Scientist: The target is an SsgA family sporulation/cell division regulator from Streptomyces, with the sequence: MSVPNELSTPLPAELHYDMSDPYAVRLSIGAPAARPVDWVFARSLLTEGLHRPTGTGDVLVIPRHRCHPGSVRIVLRSGAGVAQVDIAASAVAAFLRRTVSLVPPGAESLHVDLDRVLDELTDRQD

The starting minibinder is: SPEDEAFDALREAAEAARRIRAANGPPPDWPEFEYSESPDDPGGTYLRVWAIVRVRRNPAARRRQ

Predicted complex (target, then binder):
């Protein structure tokens, strides 16, 4: 007995980055008229996952060297099952480069925490 | 859980796309990646692409009436 194969299906997808949440990226999958589906995960997971399998929880990012062109596989896990989402590696890399120009890695906490600290120091509420 | 709901919605989208593909025939090759950015948004940026999606449901997770 064989279970019907889960065929690979092309779906429209978007990756989003917003400076107001500088540690995270948002993956949105689905047609505009359908129910779009979102996942939010660390930007660093995507960056590292371009080079080596990365992640330990609901989201794994795996470089796919056998693909021609190269792709990145995002593995999404839940109690209901597992989804594999493959995106061109060059597209993901270009997206990440653009996010770096907005907020460099390592500067995320300074972007947010510095504003809070400067407010406190400026008023000298001690 | 929100993760389970998101997963189920993705599965439904993939099944609907498969049904359309079955009615119209298989695509001839890898779908074309479309790359779009909004570099002028000072609050953020985005990438728009075709993603290749495969979903495997946990057989024990489905509740049938």

Colleague: Every structure and outcome here is computed, and no binding has been measured.

Scientist: What is the expected affinity change for the binder's A14→V/Y35→I variant?

Colleague: A large predicted increase, making this the reference. On the binder's helix, A14 only grazes target T9 and L11, whereas valine rests against target L7, S8 and T9. On its first strand, isoleucine keeps tyrosine's contact with target A94 and trades A91 for F95 and R98. Both branched, nonpolar side chains plausibly fit more snugly, though neither can be credited alone.

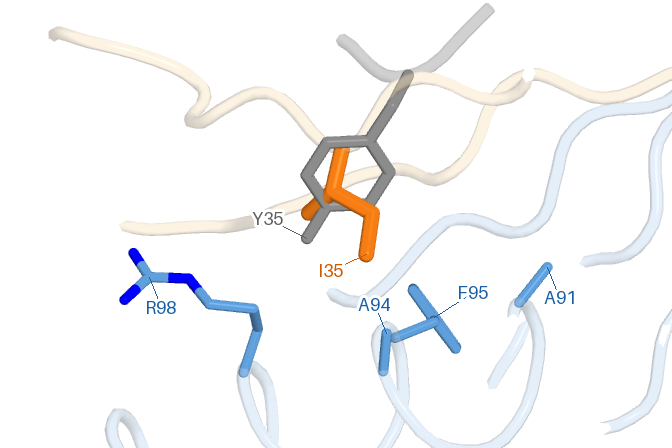
Y35→I beside target A91, A94, F95 and R98, with the old side chain overlaid in gray, the new one in orange and target residues in blue. Dashes in these pictures mark polar contacts in a single prediction; the text counts only contacts that most of the models share.

Scientist: Explain what E3→Y/L47→Q does to predicted binding.

Colleague: It greatly impairs it. Tyrosine removes a negative charge near target D58 and reaches target W39 and V59. On the binder's second strand, glutamine keeps the backbone bond to target L15 and hydrogen bonds to R98, but loses leucine's packing against target L15 and A91. A polar group in that greasy patch may be the cost.

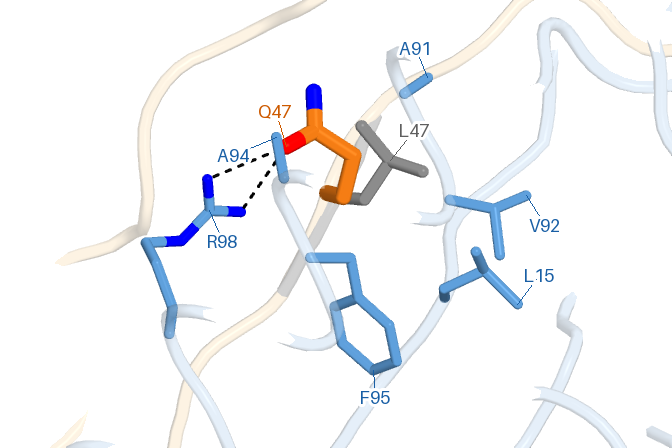
L47→Q among target L15, A91, F95 and R98.

Scientist: Is R56→N/N58→M predicted to enhance binding?

Colleague: No, it is predicted to reduce it. The backbone bonds to target V82 and A80 survive, and methionine adds packing against A80. However, shortening binder R56 removes its contact and salt bridge with target E6, a plausible source of the decline.

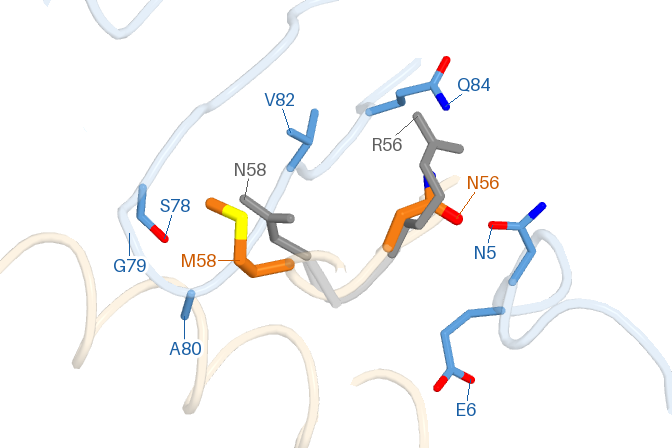
R56→N/N58→M near target E6, A80 and V82.

Scientist: Up, down, or flat: modelled binding after R18→S/G43→N?

Colleague: Down. Binder R18 extends from the helix across target L7 and T9 and hydrogen bonds to the S8 backbone, which serine seems too short to do. In the binder's loop, asparagine touches target M19 but lacks glycine's backbone bond to it. Either loss could matter.

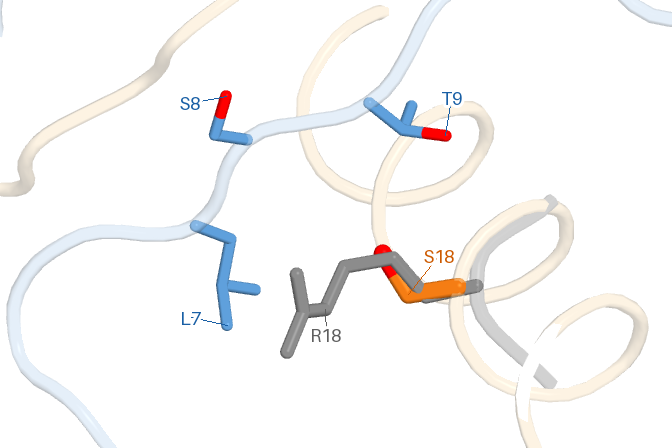
R18→S opposite target L7, S8 and T9.

Scientist: What affinity change is expected from L10→F/A13→M?

Colleague: A decrease. Both helix positions reach further: phenylalanine keeps target I29 and W39 and adds V37, A83 and V85, while methionine exchanges target A31 for L11, I29, G30 and V37. Elsewhere, binder D4 loses packing against target G79 and A80. The extra bulk may unseat the helix, though the contacts don't settle that.

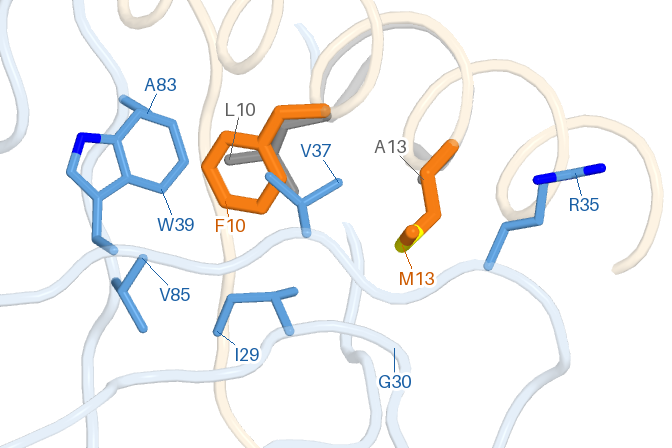
L10→F/A13→M amid target I29, V37, W39, A83 and V85.

Scientist: Explain how A6→W/W30→F affects computed binding.

Colleague: It leaves it essentially unchanged, so the reference stays. Alanine on the helix already meets target W39, and tryptophan extends that contact to target L76, R77, S78 and A83 without evident benefit. At binder loop position 30, neither ring consistently touches the target.

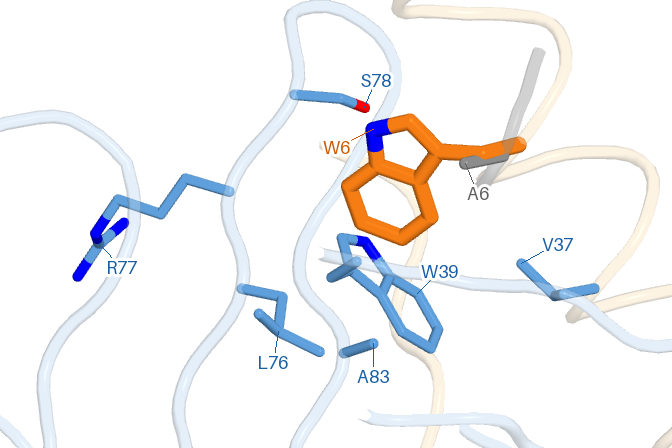
A6→W beside target W39, L76, R77, S78 and A83.

Scientist: Does P27→D/A51→L enhance predicted binding?

Colleague: No, it reduces it. Binder loop position 27 has no lasting contact with either side chain. On the second strand, leucine keeps alanine's backbone bond to target L11 and pushes in among target A13, I29, V85 and I87. Those nonpolar neighbours suit it chemically, so the space may simply be too tight, although aspartate could also contribute.

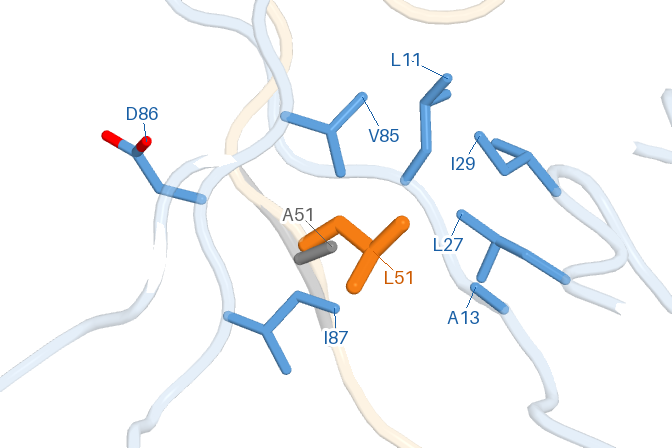
A51→L surrounded by target L11, A13, I29, V85 and I87.

Scientist: Is expected binding up, down, or flat after D4→E/L47→M?

Colleague: Down. Near the start of the helix, binder D4 hydrogen bonds to the backbone of target G79 and A80. Glutamate has the same charge but loses those bonds, suggesting that length matters. Methionine retains leucine's contacts with target L15, A91 and F95, so the clearer loss is at position 4.

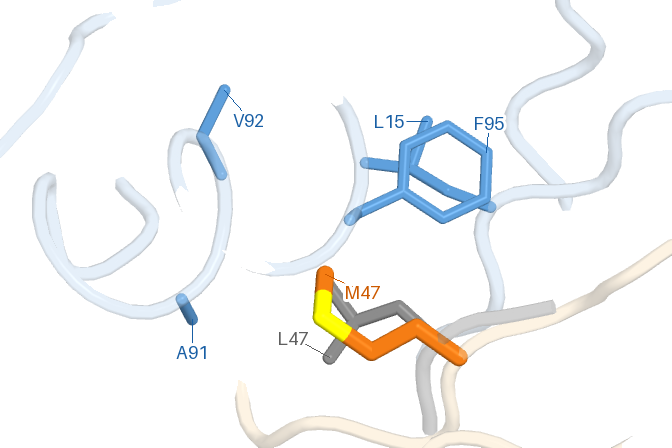
L47→M facing target L15, A91, V92 and F95.

Scientist: What is the expected affinity change for R21→Y/T45→I?

Colleague: An increase, and both substitutions join A14→V/Y35→I in the reference. On the helix, arginine's hydrogen bond to target T9 gives way to a tyrosine that lies against target P10 and bonds to its backbone. On the second strand, isoleucine keeps threonine's backbone bond to target Y17 and contacts with F95 and R98, while losing L102. A ring against proline, a less polar neighbour for F95, or both could explain the gain.

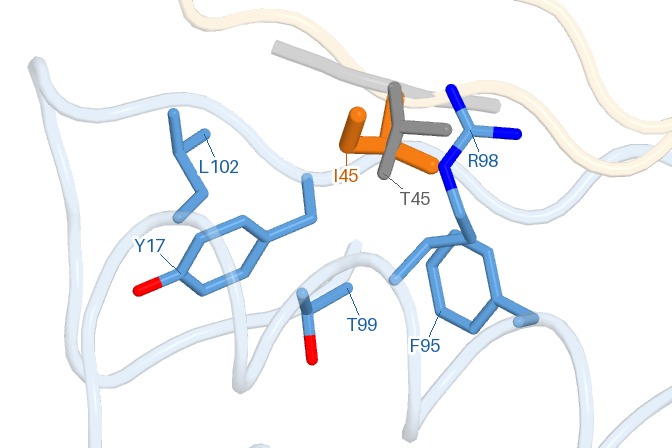
T45→I near target Y17, F95, R98 and L102.

Scientist: Explain what R11→W/I52→R does to binding in the predictions.

Colleague: Predicted binding stays level with the new reference, and neither substitution is kept. Tryptophan on the helix gives up arginine's bond to the target N5 backbone and its contact with L7. On the strand, arginine loses isoleucine's contact with target P10 but preserves the backbone bond to D86. Those side chain contacts appear replaceable.

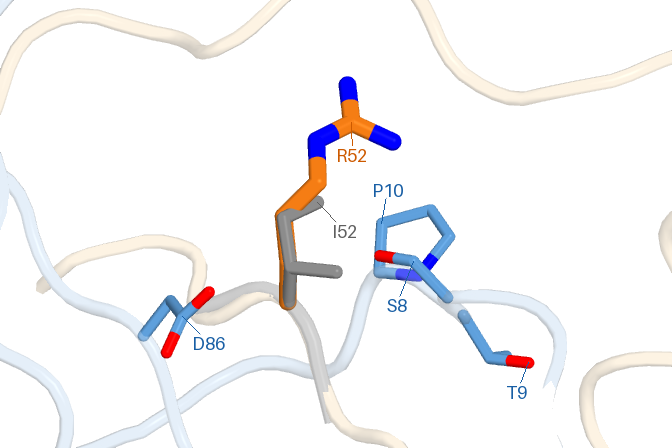
I52→R alongside target S8, T9, P10 and D86.

Scientist: Is A13→I/I35→L expected to enhance binding?

Colleague: No, modelled binding is about the same, and the reference holds. Where binder A13 meets target A31, isoleucine also reaches target L11, G30 and A34, to no clear advantage. Leucine at binder position 35 keeps target A94, F95 and R98 as neighbours, suggesting that either aliphatic shape serves.

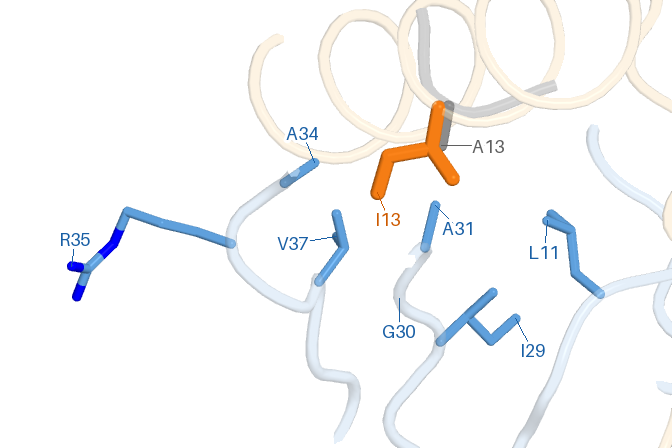
A13→I next to target L11, G30, A31 and A34.

Scientist: Up, down, or flat: predicted binding after F7→T/E15→V?

Colleague: Down. Binder F7 covers target A80, G81 and V82. Threonine gains a hydrogen bond to target S78 but no longer reaches V82, and further along the helix valine nearly loses glutamate's contact with target L7. A broad ring probably covers the target's small alanine and glycine better, though both substitutions shrink the contact surface.

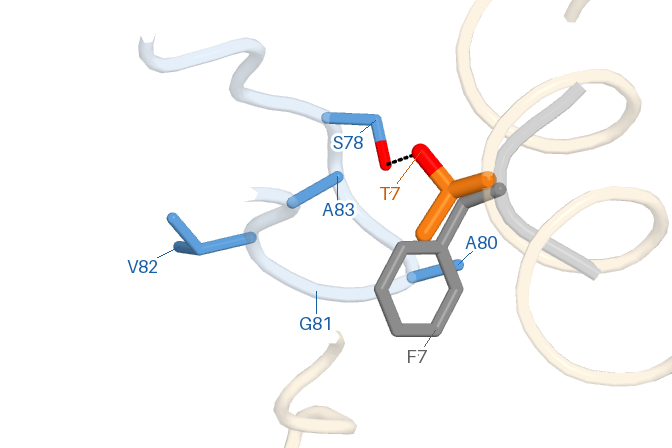
F7→T beside target S78, A80, G81 and V82.

Scientist: How is affinity expected to change with L10→Y/A16→V?

Colleague: A large decrease is predicted. Tyrosine keeps target I29 and adds A83, but replaces leucine's packing against target W39 with a hydrogen bond. Valine loses alanine's contact with target P32. Together with the L10→F round, this suggests that aromatic bulk fits poorly under this part of the helix, though neither round isolates it.

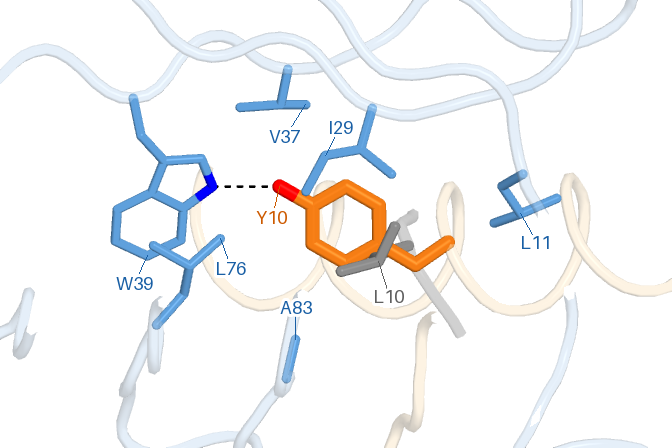
L10→Y among target I29, V37, W39 and A83.

Scientist: Explain the modelled effect of I20→S/F33→M on binding.

Colleague: There is little effect, so neither is carried forward. Serine on the helix loses isoleucine's contact with target P32. In the binder's loop, methionine retains phenylalanine's contact with target A91 but not A94. These contacts seem to contribute little.

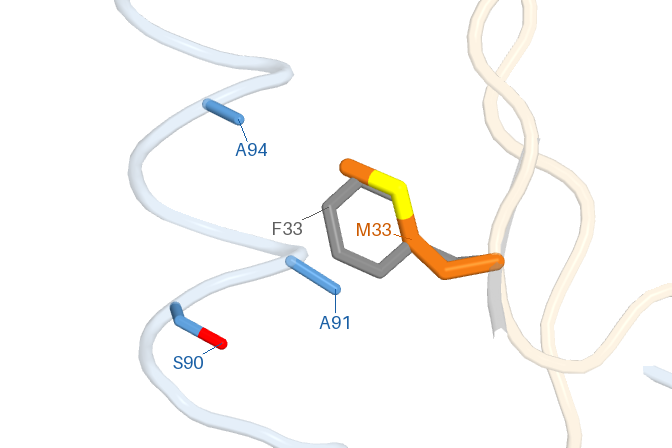
F33→M near target S90, A91 and A94.

Scientist: Does E3→P/I52→R enhance computed binding?

Colleague: No, it is practically unaltered, and the reference stands. Proline removes the negative charge near target D58 but largely withdraws from target S78. Arginine again gives up target P10 while keeping the backbone bond to D86, supporting the idea that binder position 52 works mainly through its backbone.

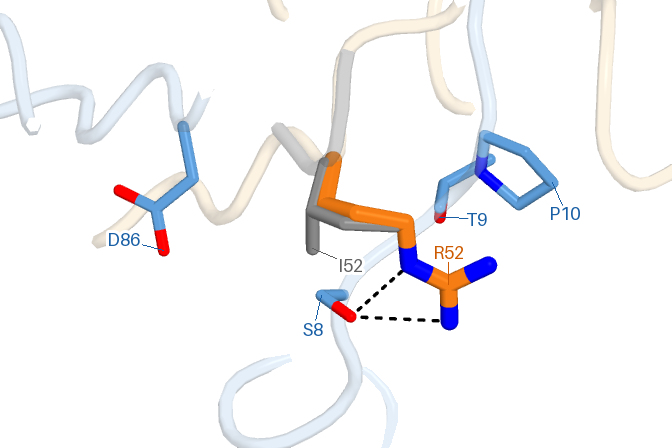
I52→R with target S8, T9, P10 and D86.

Scientist: Does predicted binding go up, down, or stay flat after F7→D/I52→V?

Colleague: Down, by a wide margin. Aspartate touches target A80 but loses phenylalanine's coverage of G81 and V82, and binder D4 loses its bond to target G79. Valine keeps the backbone bond to target D86 and loses P10, just as arginine does in rounds with little change. That points toward position 7, where a small charged group replaces a nonpolar ring.

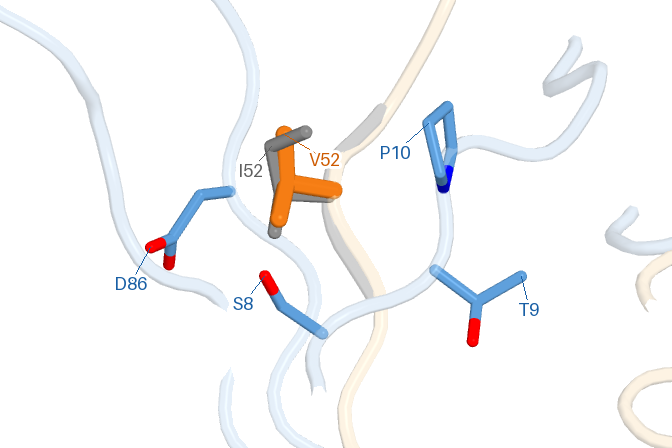
I52→V alongside target S8, T9, P10 and D86.

Scientist: What is the expected affinity change for L47→R/V49→E?

Colleague: A decrease. The strand keeps its backbone bonds to target L15 and A13, but arginine loses leucine's packing against L15. Glutamate retains valine's contact with target I87 and adds A91. Both put charge against a nonpolar surface, where shedding water is probably costly.

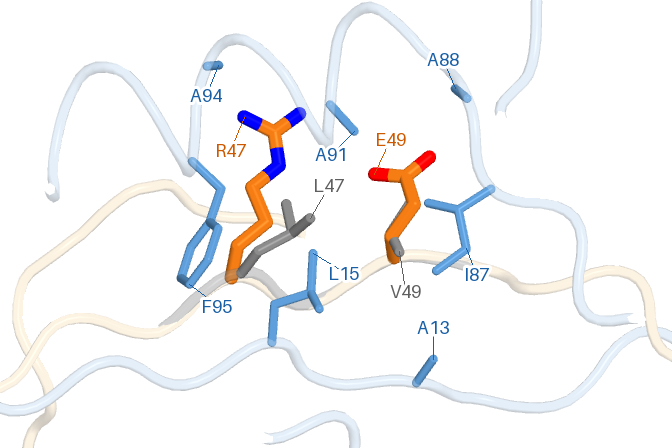
L47→R/V49→E facing target A13, L15, I87, A91 and F95.

Scientist: Which design ranks highest overall?

Colleague: The A14→V/R21→Y/Y35→I/T45→I variant, which is predicted to bind far better than the start and has a confidently modelled interface. Its sequence is: SPEDEAFDALREAVEAARRIYAANGPPPDWPEFEISESPDDPGGIYLRVWAIVRVRRNPAARRRQ

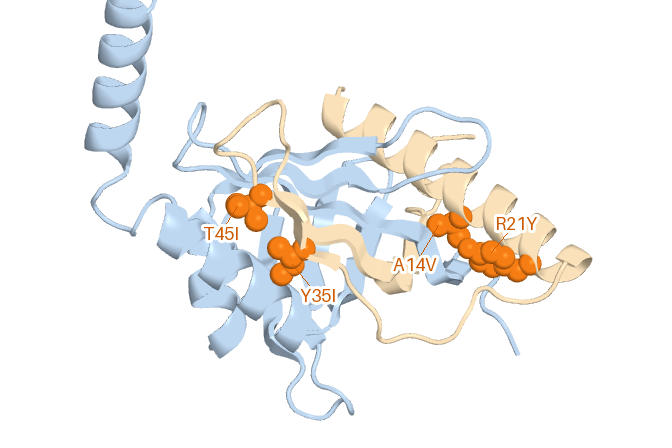
The whole final complex, with the target in pale blue, the binder in pale orange and the A14→V/R21→Y/Y35→I/T45→I side chains as orange spheres.

Scientist: What does this target want from a binder?

Colleague: The predictions favor a long strand whose backbone pairs with the target along N5 to Y17 and V82 to D86, with a helix packed beside it. Because substitutions come in pairs, individual preferences are inferences. On the binder's strands, they point to aliphatic side chains at 35, 45 and 47 around target F95, valine at 49, a small residue at 51, and arginine at 56 near target E6.

On the binder's helix, they favor a short aspartate at 4 and an aromatic ring at 7 against the target's A80 loop, leucine at 10, valine at 14, a long arginine at 18, and tyrosine at 21 against target P10. They disfavor polar or charged residues at binder positions 7, 47 and 49, aromatic bulk at 10, and enlargement at 51. Binder position 52 appears tolerant, and reaching more of the target does not by itself improve predicted binding.